# Fitting a minibinder to an AraC family regulator

Exposed strand edges need hydrogen-bond partners, nonpolar side chains need shelter from water, and charges need company. This site on an AraC family transcriptional regulator from Winogradskyella sp. asks a 71-residue binder to manage all three at once.

Target sequence: MEKNQMHKHYAIQISIPIEGTLTLIANTEETTFKTAVFIKPNILHRLESKGNNLHIFFNPHSRIGFYINSLIRDKPYYFNDELITNLVRPAKDFINNVIDIASLAECIEKNFEESSSFKKFESNASERILSVLDYIYKNKHRWVQAEECANLIHLSKSRFLHFFNEETGSTFRRSQLWIRICESVMMLKEKGISETAHHYGFYDNAHYGRAFKENLGFTPKAFINSAVLYNISEN

Starting binder: MVKVTPQFLLNKNPNGSLEAKFYFIVDGDDDDIRDRYLRSFREESLRRYVRRYRGRSPYDFPLVMISLSLS

In silico complex, binder last:
């Protein structure tokens, strides 16, 4: 199957078999499981199954993303059985049209936000990583240098890069690619590939296309041709 | 196999209002399946979901994608 190829992406992935089992192929290992697996950013992996499965992709820069990264620690992936009882039922309800996609998304997020361990993690969250993210997002019109962020939080460049990797689970360079790819999605539909790639500072359309597909799982052209837009204006 | 890939992108307008854009891709040729998933994108429910993120930083939107692999 074309979906059985090895891939990696910046988003944190949680994969759950709704029925039966999943098999993870990563780090030259093959593991079959009935629980949830948490997969760190940028881990090359492939999943195989014969039944229904739920796959959830979290932004590593979100509060929930930071929490999940802290649970995985120094491992490339981590198996967890507590999520099965909390998320499998909402997934089945969505498949059976009992709830809509917004309700499923809310269930997923509340599962983490309402836990005592998440609340404890939040109360101890580092302000330094948030300052760095604020700085990068305010300067998204250009590639931000690691030295700028290191100076912002009073670290050497080397210590900053290590700190950033520990906090986010990925490298400073991949984080900027991620931010630009996510920001570009809104412009891509309206302006097309060439103008969007130039606007977000990619070397050329090929560079943009590779980064887009790696991180979102489909090409910019496939997105433009196949995406259905839902515009929501909140009053 | 049907893949639904919602993307949640939020912009804060200068006047303080929020603008949310939701995108999804249905990977499949079955018109009945496509219609089923299009109906799952109820505007009122999506507005409720977006309200969860009032006052949050641009990077604090946790879900990038939900994908269901259906056999």
């Amino acid at each position: 199957m074309e979906k059985n190829q090895m891939h990696k992406h910046y988003a944190i992935q949680i994969s759950i078999p709704i029925e039966g089992t999943l098999t993870l192929i990563a780090n030259t290992e093959e593991t079959t499981f009935k629980t949830a697996v948490f997969i760190k950013p940028n881990i090359l992996h492939r999943l195989e199954s014969k039944g229904n499965n739920l796959h959830i992709f979290f932004n590593p820069h979100s509060r929930i993303g930071f929490y999940i990264n802290s649970l995985i620690r120094d491992k490339p992936y981590y198996f967890n059985d507590e999520l099965i009882t909390n998320l499998v039922r909402p997934a089945k309800d969505f498949i059976n049209n009992v709830i809509d996609i917004a309700s499923l998304a809310e269930c997923i997020e509340k599962n983490f936000e309402e836990s005592s361990s998440f609340k404890k993690f939040e109360s101890n969250a580092s302000e330094r990583i948030l300052s760095v993210l604020d700085y990068i997002y305010k300067n998204k019109h250009r590639w931000v240098q690691a030295e700028e962020c290191a100076n912002l939080i009073h670290l050497s460049k080397s210590r900053f890069l290590h700190f950033f990797n520990e906090e986010t689970g990925s490298t400073f360079r991949r984080s900027q690619l991620w931010i630009r790819i996510c920001e570009s999605v809104m412009m891509l539909k309206e302006k097309g590939i060439s103008e969007t790639a130039h606007h977000y500072g990619f070397y050329d359309n090929a560079h943009y296309g590779r980064a887009f597909k790696e991180n979102l799982g489909f090409t910019p052209k496939a997105f433009i041709n196949s995406a259905v837009l839902y515009n929501i204006s909140e009053n | 196999m049907v893949k639904v890939t919602p993307q949640f992108l939020l912009n804060k307008n200068p006047n303080g209002s929020l603008e949310a854009k939701f995108y999804f891709i249905v990977d499949g040729d079955d018109d009945d399946i496509r219609d089923r998933y299009l109906r799952s994108f109820r505007e009122e429910s999506l507005r409720r979901y977006v309200r969860r993120y009032r006052g949050r930083s641009p990077y604090d939107f946790p879900l990038v994608m939900i994908s269901l692999s259906l056999s």

Every structure and binding verdict here comes from computation, not experiment. Each round edits the reference, the best design so far. Edits and bare position numbers refer to the binder, while named residues belong to the target unless marked otherwise.

## The binder's helices and loops

Q: Position 46 packs against Tyr230 and Ile232, and 53 hydrogen-bonds to Glu109. What do L46Y and Y53F do?

A: Predicted affinity barely moves. The new tyrosine also reaches Asp100, Ile101 and Ala102, while 53 loses its hydroxyl and its bond. Gain and loss may cancel.

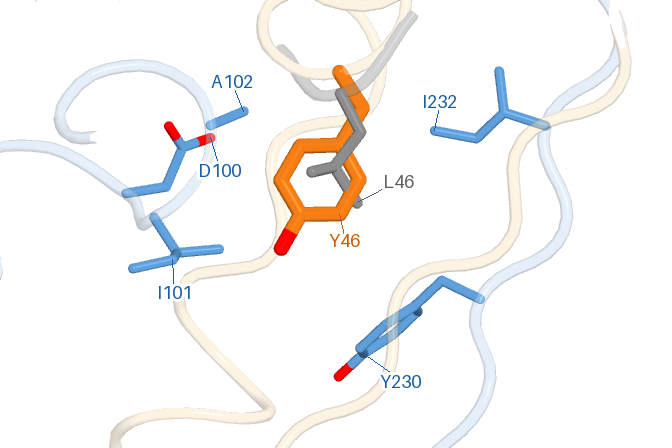
L46Y near Ile101, Tyr230 and Ile232, with the old side chain gray, the new one orange and target residues blue. The close-ups each come from a single predicted structure, whose polar contacts are dashed; only those that persist from model to model count as bonds in the text.

Q: Position 38 touches Val228, 46 touches Tyr230 and Ile232, and 60 bonds to Arg63's backbone. How do L38E, L46Y and D60N fare?

A: They are expected to hurt. Position 46 trades Tyr230 for Ile101 and Ala102, 60 loses its bond, and 38 puts a charge against nonpolar Val228. Any of these could contribute.

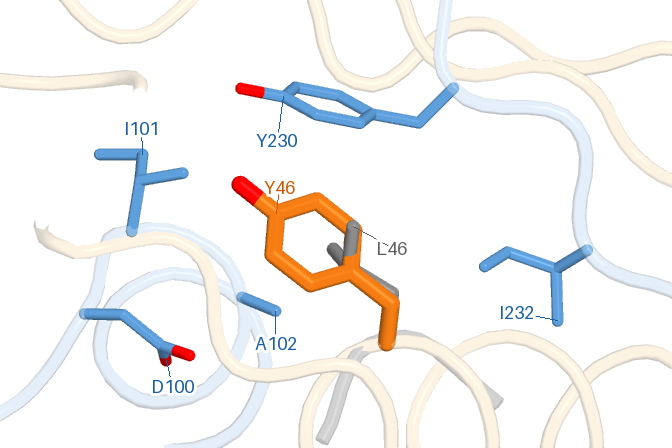
L46Y with Ala102, Tyr230 and Ile232.

## Along the paired strands

Q: Position 20 pairs backbones with Ile232, and 71 touches Gly51 and Asn52. What follows from A20M and S71H?

A: The predicted effect is neutral. Methionine keeps the pairing, which needs no particular side chain. Histidine adds bonds to the Lys50 and Gly51 backbones, perhaps too exposed to matter.

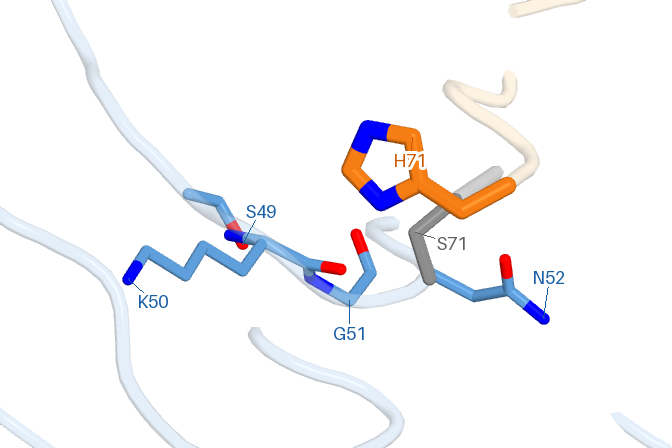
S71H beside Lys50, Gly51 and Asn52.

Q: Position 67 pairs with His55, while 68 rests on Leu54, Phe94 and Ile95. What about S67I and L68I?

A: Little change is expected. Position 67 gains packing on His55 and Phe57, but 68 leaves Leu54, possibly an even trade.

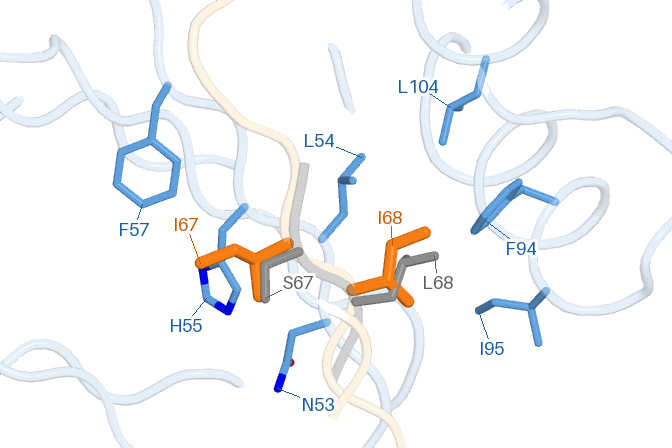
S67I and L68I near His55, Phe57, Phe94 and Ile95.

Q: Position 21 lies against Met186, and 70 against Asn52 and Ile95. Do K21S and L70A matter?

A: Predicted affinity holds steady. Serine exchanges Met186 for a hydrogen bond to Asn231, and alanine gives up Ile95, suggesting that neither lost contact is essential.

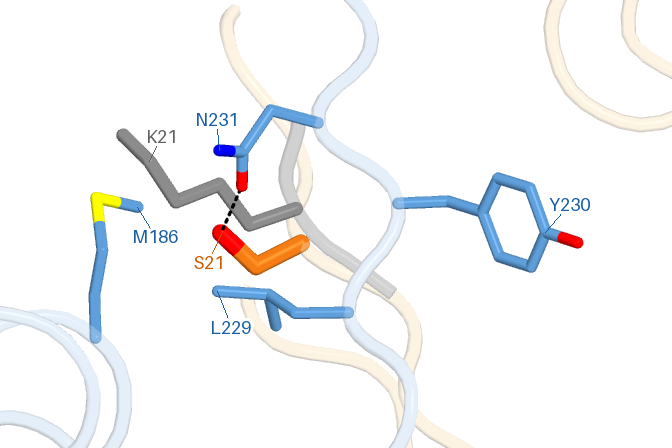
K21S near Met186 and Asn231.

## Around the flanks

Q: Position 59 hydrogen-bonds to Asn59, Leu130 and Asp134 and packs on Leu133 and Tyr137. What does Y59F do?

A: It leaves predicted affinity about level. The ring rests on Leu130 and Tyr137 without those bonds, which may be worth little more than bonds to water.

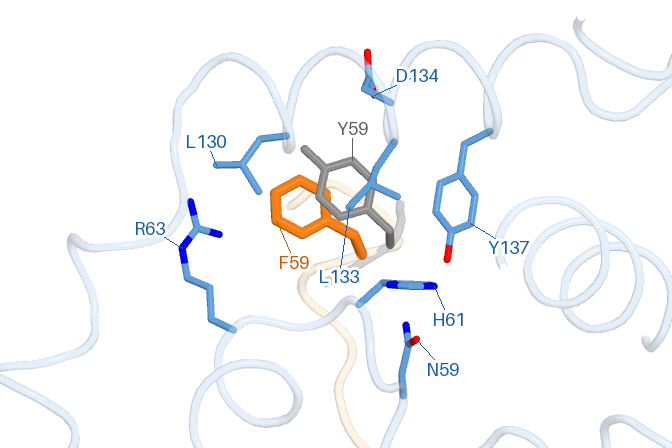
Y59F near Leu130, Asp134 and Tyr137.

Q: Position 3 has no steady partner, and 37 packs on Phe94. How do K3L and Y37D compare?

A: They are expected neither to help nor to hurt. Leucine finds Ile101 while aspartate loses Phe94, so one nonpolar contact may replace another.

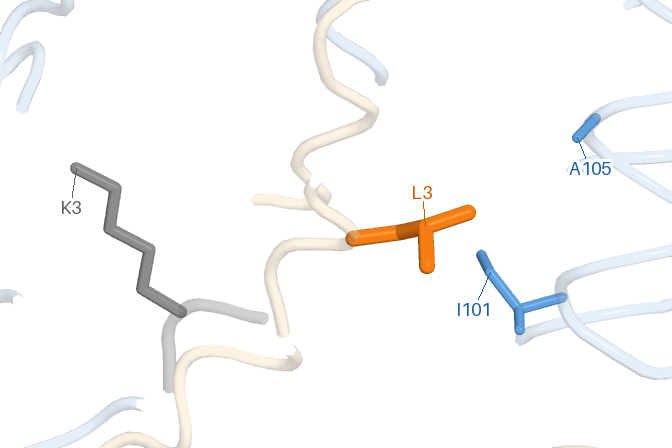
K3L near Ile101 and Ala105, with the old binder laid onto the new pose.

Q: Position 19 grazes Ile232, while 47 packs on it and bonds to Ser233's backbone. What comes of E19K and R47Q?

A: The prediction is essentially unchanged. Lysine remains peripheral, and glutamine keeps the packing without the bond, which appears dispensable.

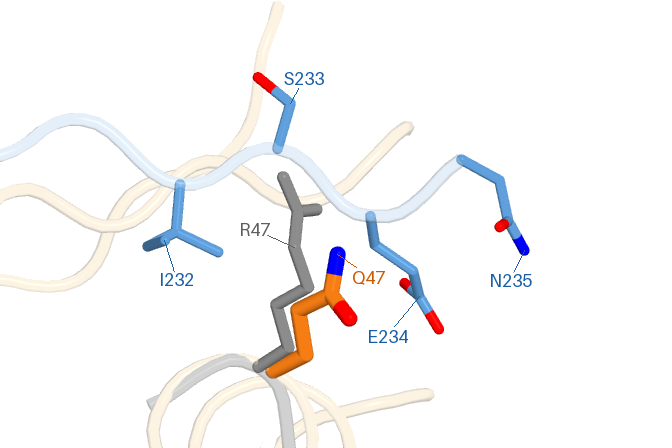
R47Q beside Ile232 and Ser233.

Q: Position 22 pairs with Tyr230 and packs on Ile232, 38 touches Val228, and 61 skims Asn59 and Ser62. What of F22L, L38T and F61Y?

A: Their predicted effect is negligible. Position 22 keeps its pairing and switches to Ile101, 38 loses contact, and 61 stays marginal. New packing of binder Pro6 and Phe8 on Ile101 may compensate.

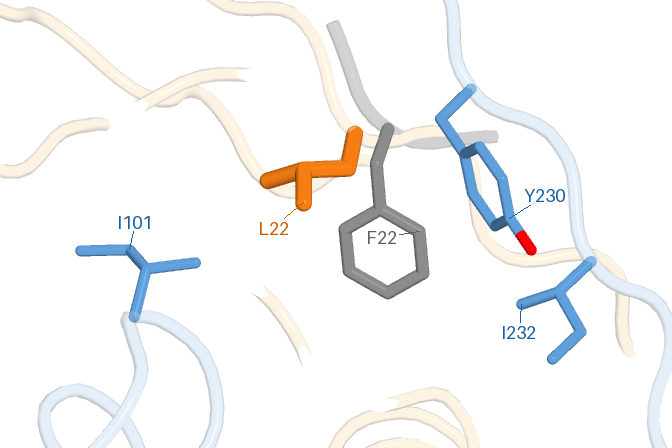
F22L among Ile101, Tyr230 and Ile232.

Q: Position 54 makes a salt bridge to Glu234 and bonds to Asn235, while 59 sits against Leu133, Asp134 and Tyr137. What happens with R54A and Y59S?

A: Predicted affinity stays similar, so the starting design remains the reference. Alanine loses contact, and serine keeps only a backbone bond to Asn59. Binder Ser57 picks up Asp134, perhaps softening the loss.

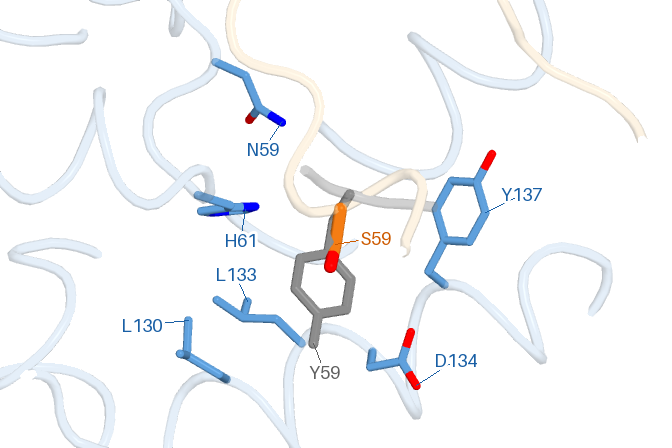
Y59S near Asn59, Asp134 and Tyr137.

## Nonpolar patches and their borders

Q: Position 7 has no steady target contact. What does Q7L change?

A: Predicted affinity increases, and this becomes the reference. Leucine only brushes Val185, Leu216, Phe218 and Phe223, surroundings that plausibly suit it better than glutamine. Binder Pro6 and Phe8 settle onto Ile101, but they also did so in the F22L round without benefit, so the contacts explain little.

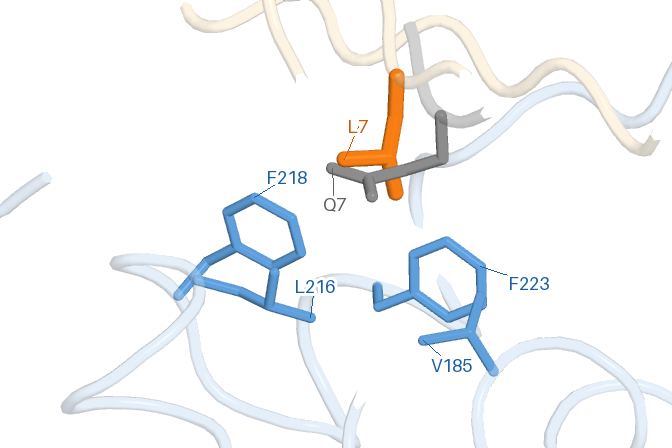
Q7L near Val185, Leu216, Phe218 and Phe223.

Q: Position 17 grazes Glu234 and Asn235, 46 touches Ile232, and 62 nestles against Phe58, Ser62, Ile64 and Glu109. How do S17K, L46Y and P62M fare?

A: The predicted effect is strongly negative. Lysine stays peripheral and tyrosine adds Ala102, but methionine retains only the backbone bond to Asn59. Losing proline's compact, rigid fit is a likely cause, though it is not tested alone.

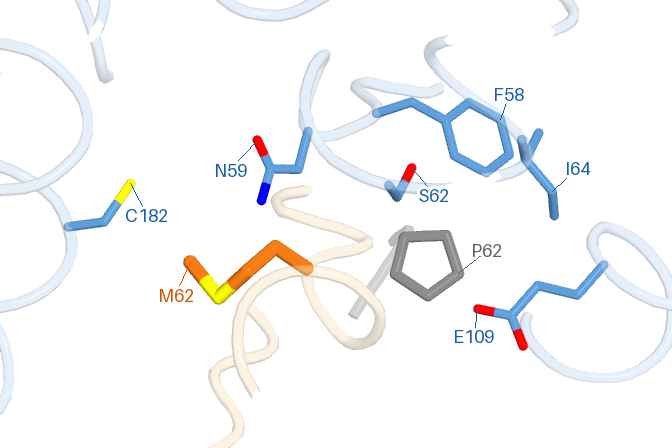
P62M near Phe58, Asn59, Ile64 and Glu109.

Q: Position 40 touches Phe94 and pairs with Ile101, while 67 pairs with and packs on His55. What results from S40A and S67R?

A: They are expected to help, and both enter the reference. Alanine keeps serine's contacts. Arginine lies along His55 and Phe57 and bonds to Leu216's backbone. Isoleucine packed similarly in a neutral round, so that bond may matter, although alanine could share the credit.

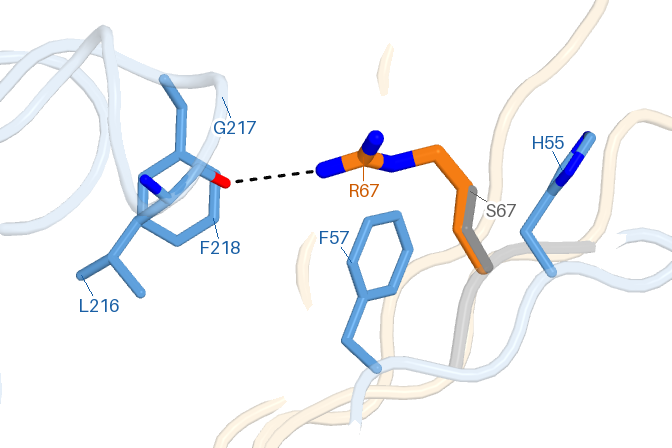
S67R with His55, Phe57 and Leu216.

Q: Position 8 covers Ile101 and Ala105, 25 touches Phe218, and 71 meets Gly51 and Asn52. What about F8L, I25W and S71T?

A: Predicted affinity decreases sharply. Tryptophan and threonine keep their predecessors' contacts, but leucine barely reaches Ala105, and binder Arg67 loses its bond to Leu216. Lost aromatic coverage or tryptophan's bulk could be responsible.

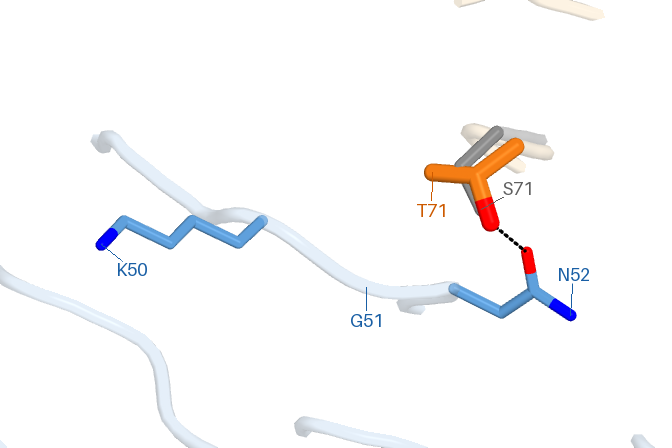
S71T beside Lys50, Gly51 and Asn52.

Q: Position 19 now hydrogen-bonds to Ser233, and 41 packs on Ile101 and Tyr230. What do E19N and F41D do?

A: The predicted effect is negative. Asparagine loses the bond, aspartate finds no steady partner, and binder Ala40 comes away from Phe94 and Ile101. Replacing a ring with a charge beside this nonpolar patch is the likelier culprit.

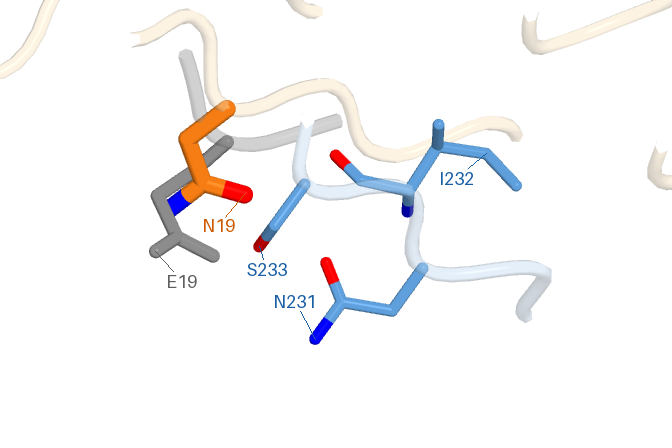
E19N near Asn231, Ile232 and Ser233.

Q: Position 6 touches Ile101, 24 skims Ser226 and Ala227, and 37 packs on Phe94 and Ile95, bonding to the latter's backbone. How do P6F, F24L and Y37F fare?

A: Predicted affinity increases, and all three join the reference. The ring at 6 spans Phe94 and Ile101, 24 regains backbone pairing with Val228, and 37 keeps only Phe94. Broader nonpolar coverage and restored pairing may both contribute.

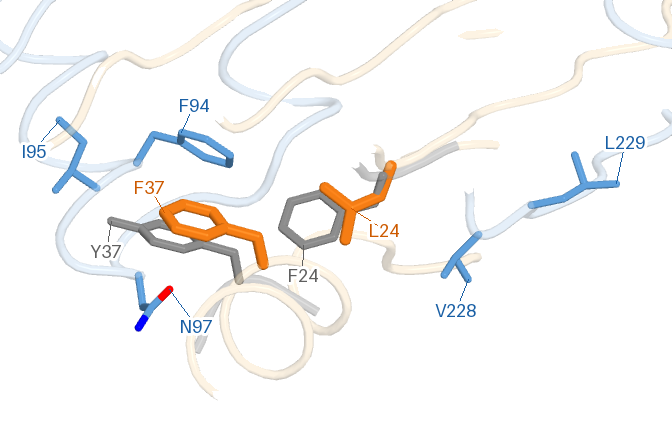
F24L and Y37F near Phe94, Ile95 and Val228.

## What this target wants

The best design carries P6F, Q7L, F24L, Y37F, S40A and S67R. Its modelled interface is confident, and its predicted affinity is far above the start's.

Final binder: MVKVTFLFLLNKNPNGSLEAKFYLIVDGDDDDIRDRFLRAFREESLRRYVRRYRGRSPYDFPLVMIRLSLS

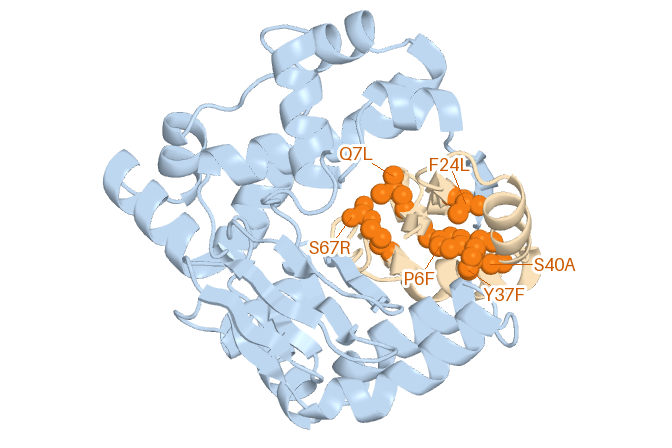
The final complex, with the target pale blue, the binder pale orange and side chains that differ from the start as orange spheres.

The predictions favor strand pairing on two fronts: positions 18 to 24 along Val228 to Glu234, and 64 to 69 along Asn53 to Phe57. They favor aromatic rings at 6, 8 and 41 around Ile101, leucine at 7, a small residue at 40, proline at 62 and arginine at 67. Of these, only leucine at 7 is tested alone. Binder Arg48, Arg52 and Arg56 remain throughout, complementing Glu106, Glu109 and Glu113.

Side chains at 47, 54 and 59 appear more forgiving. The predictions caution against combinations that put acids at 38 or 41, shrink 8 while enlarging 25, or replace the proline at 62.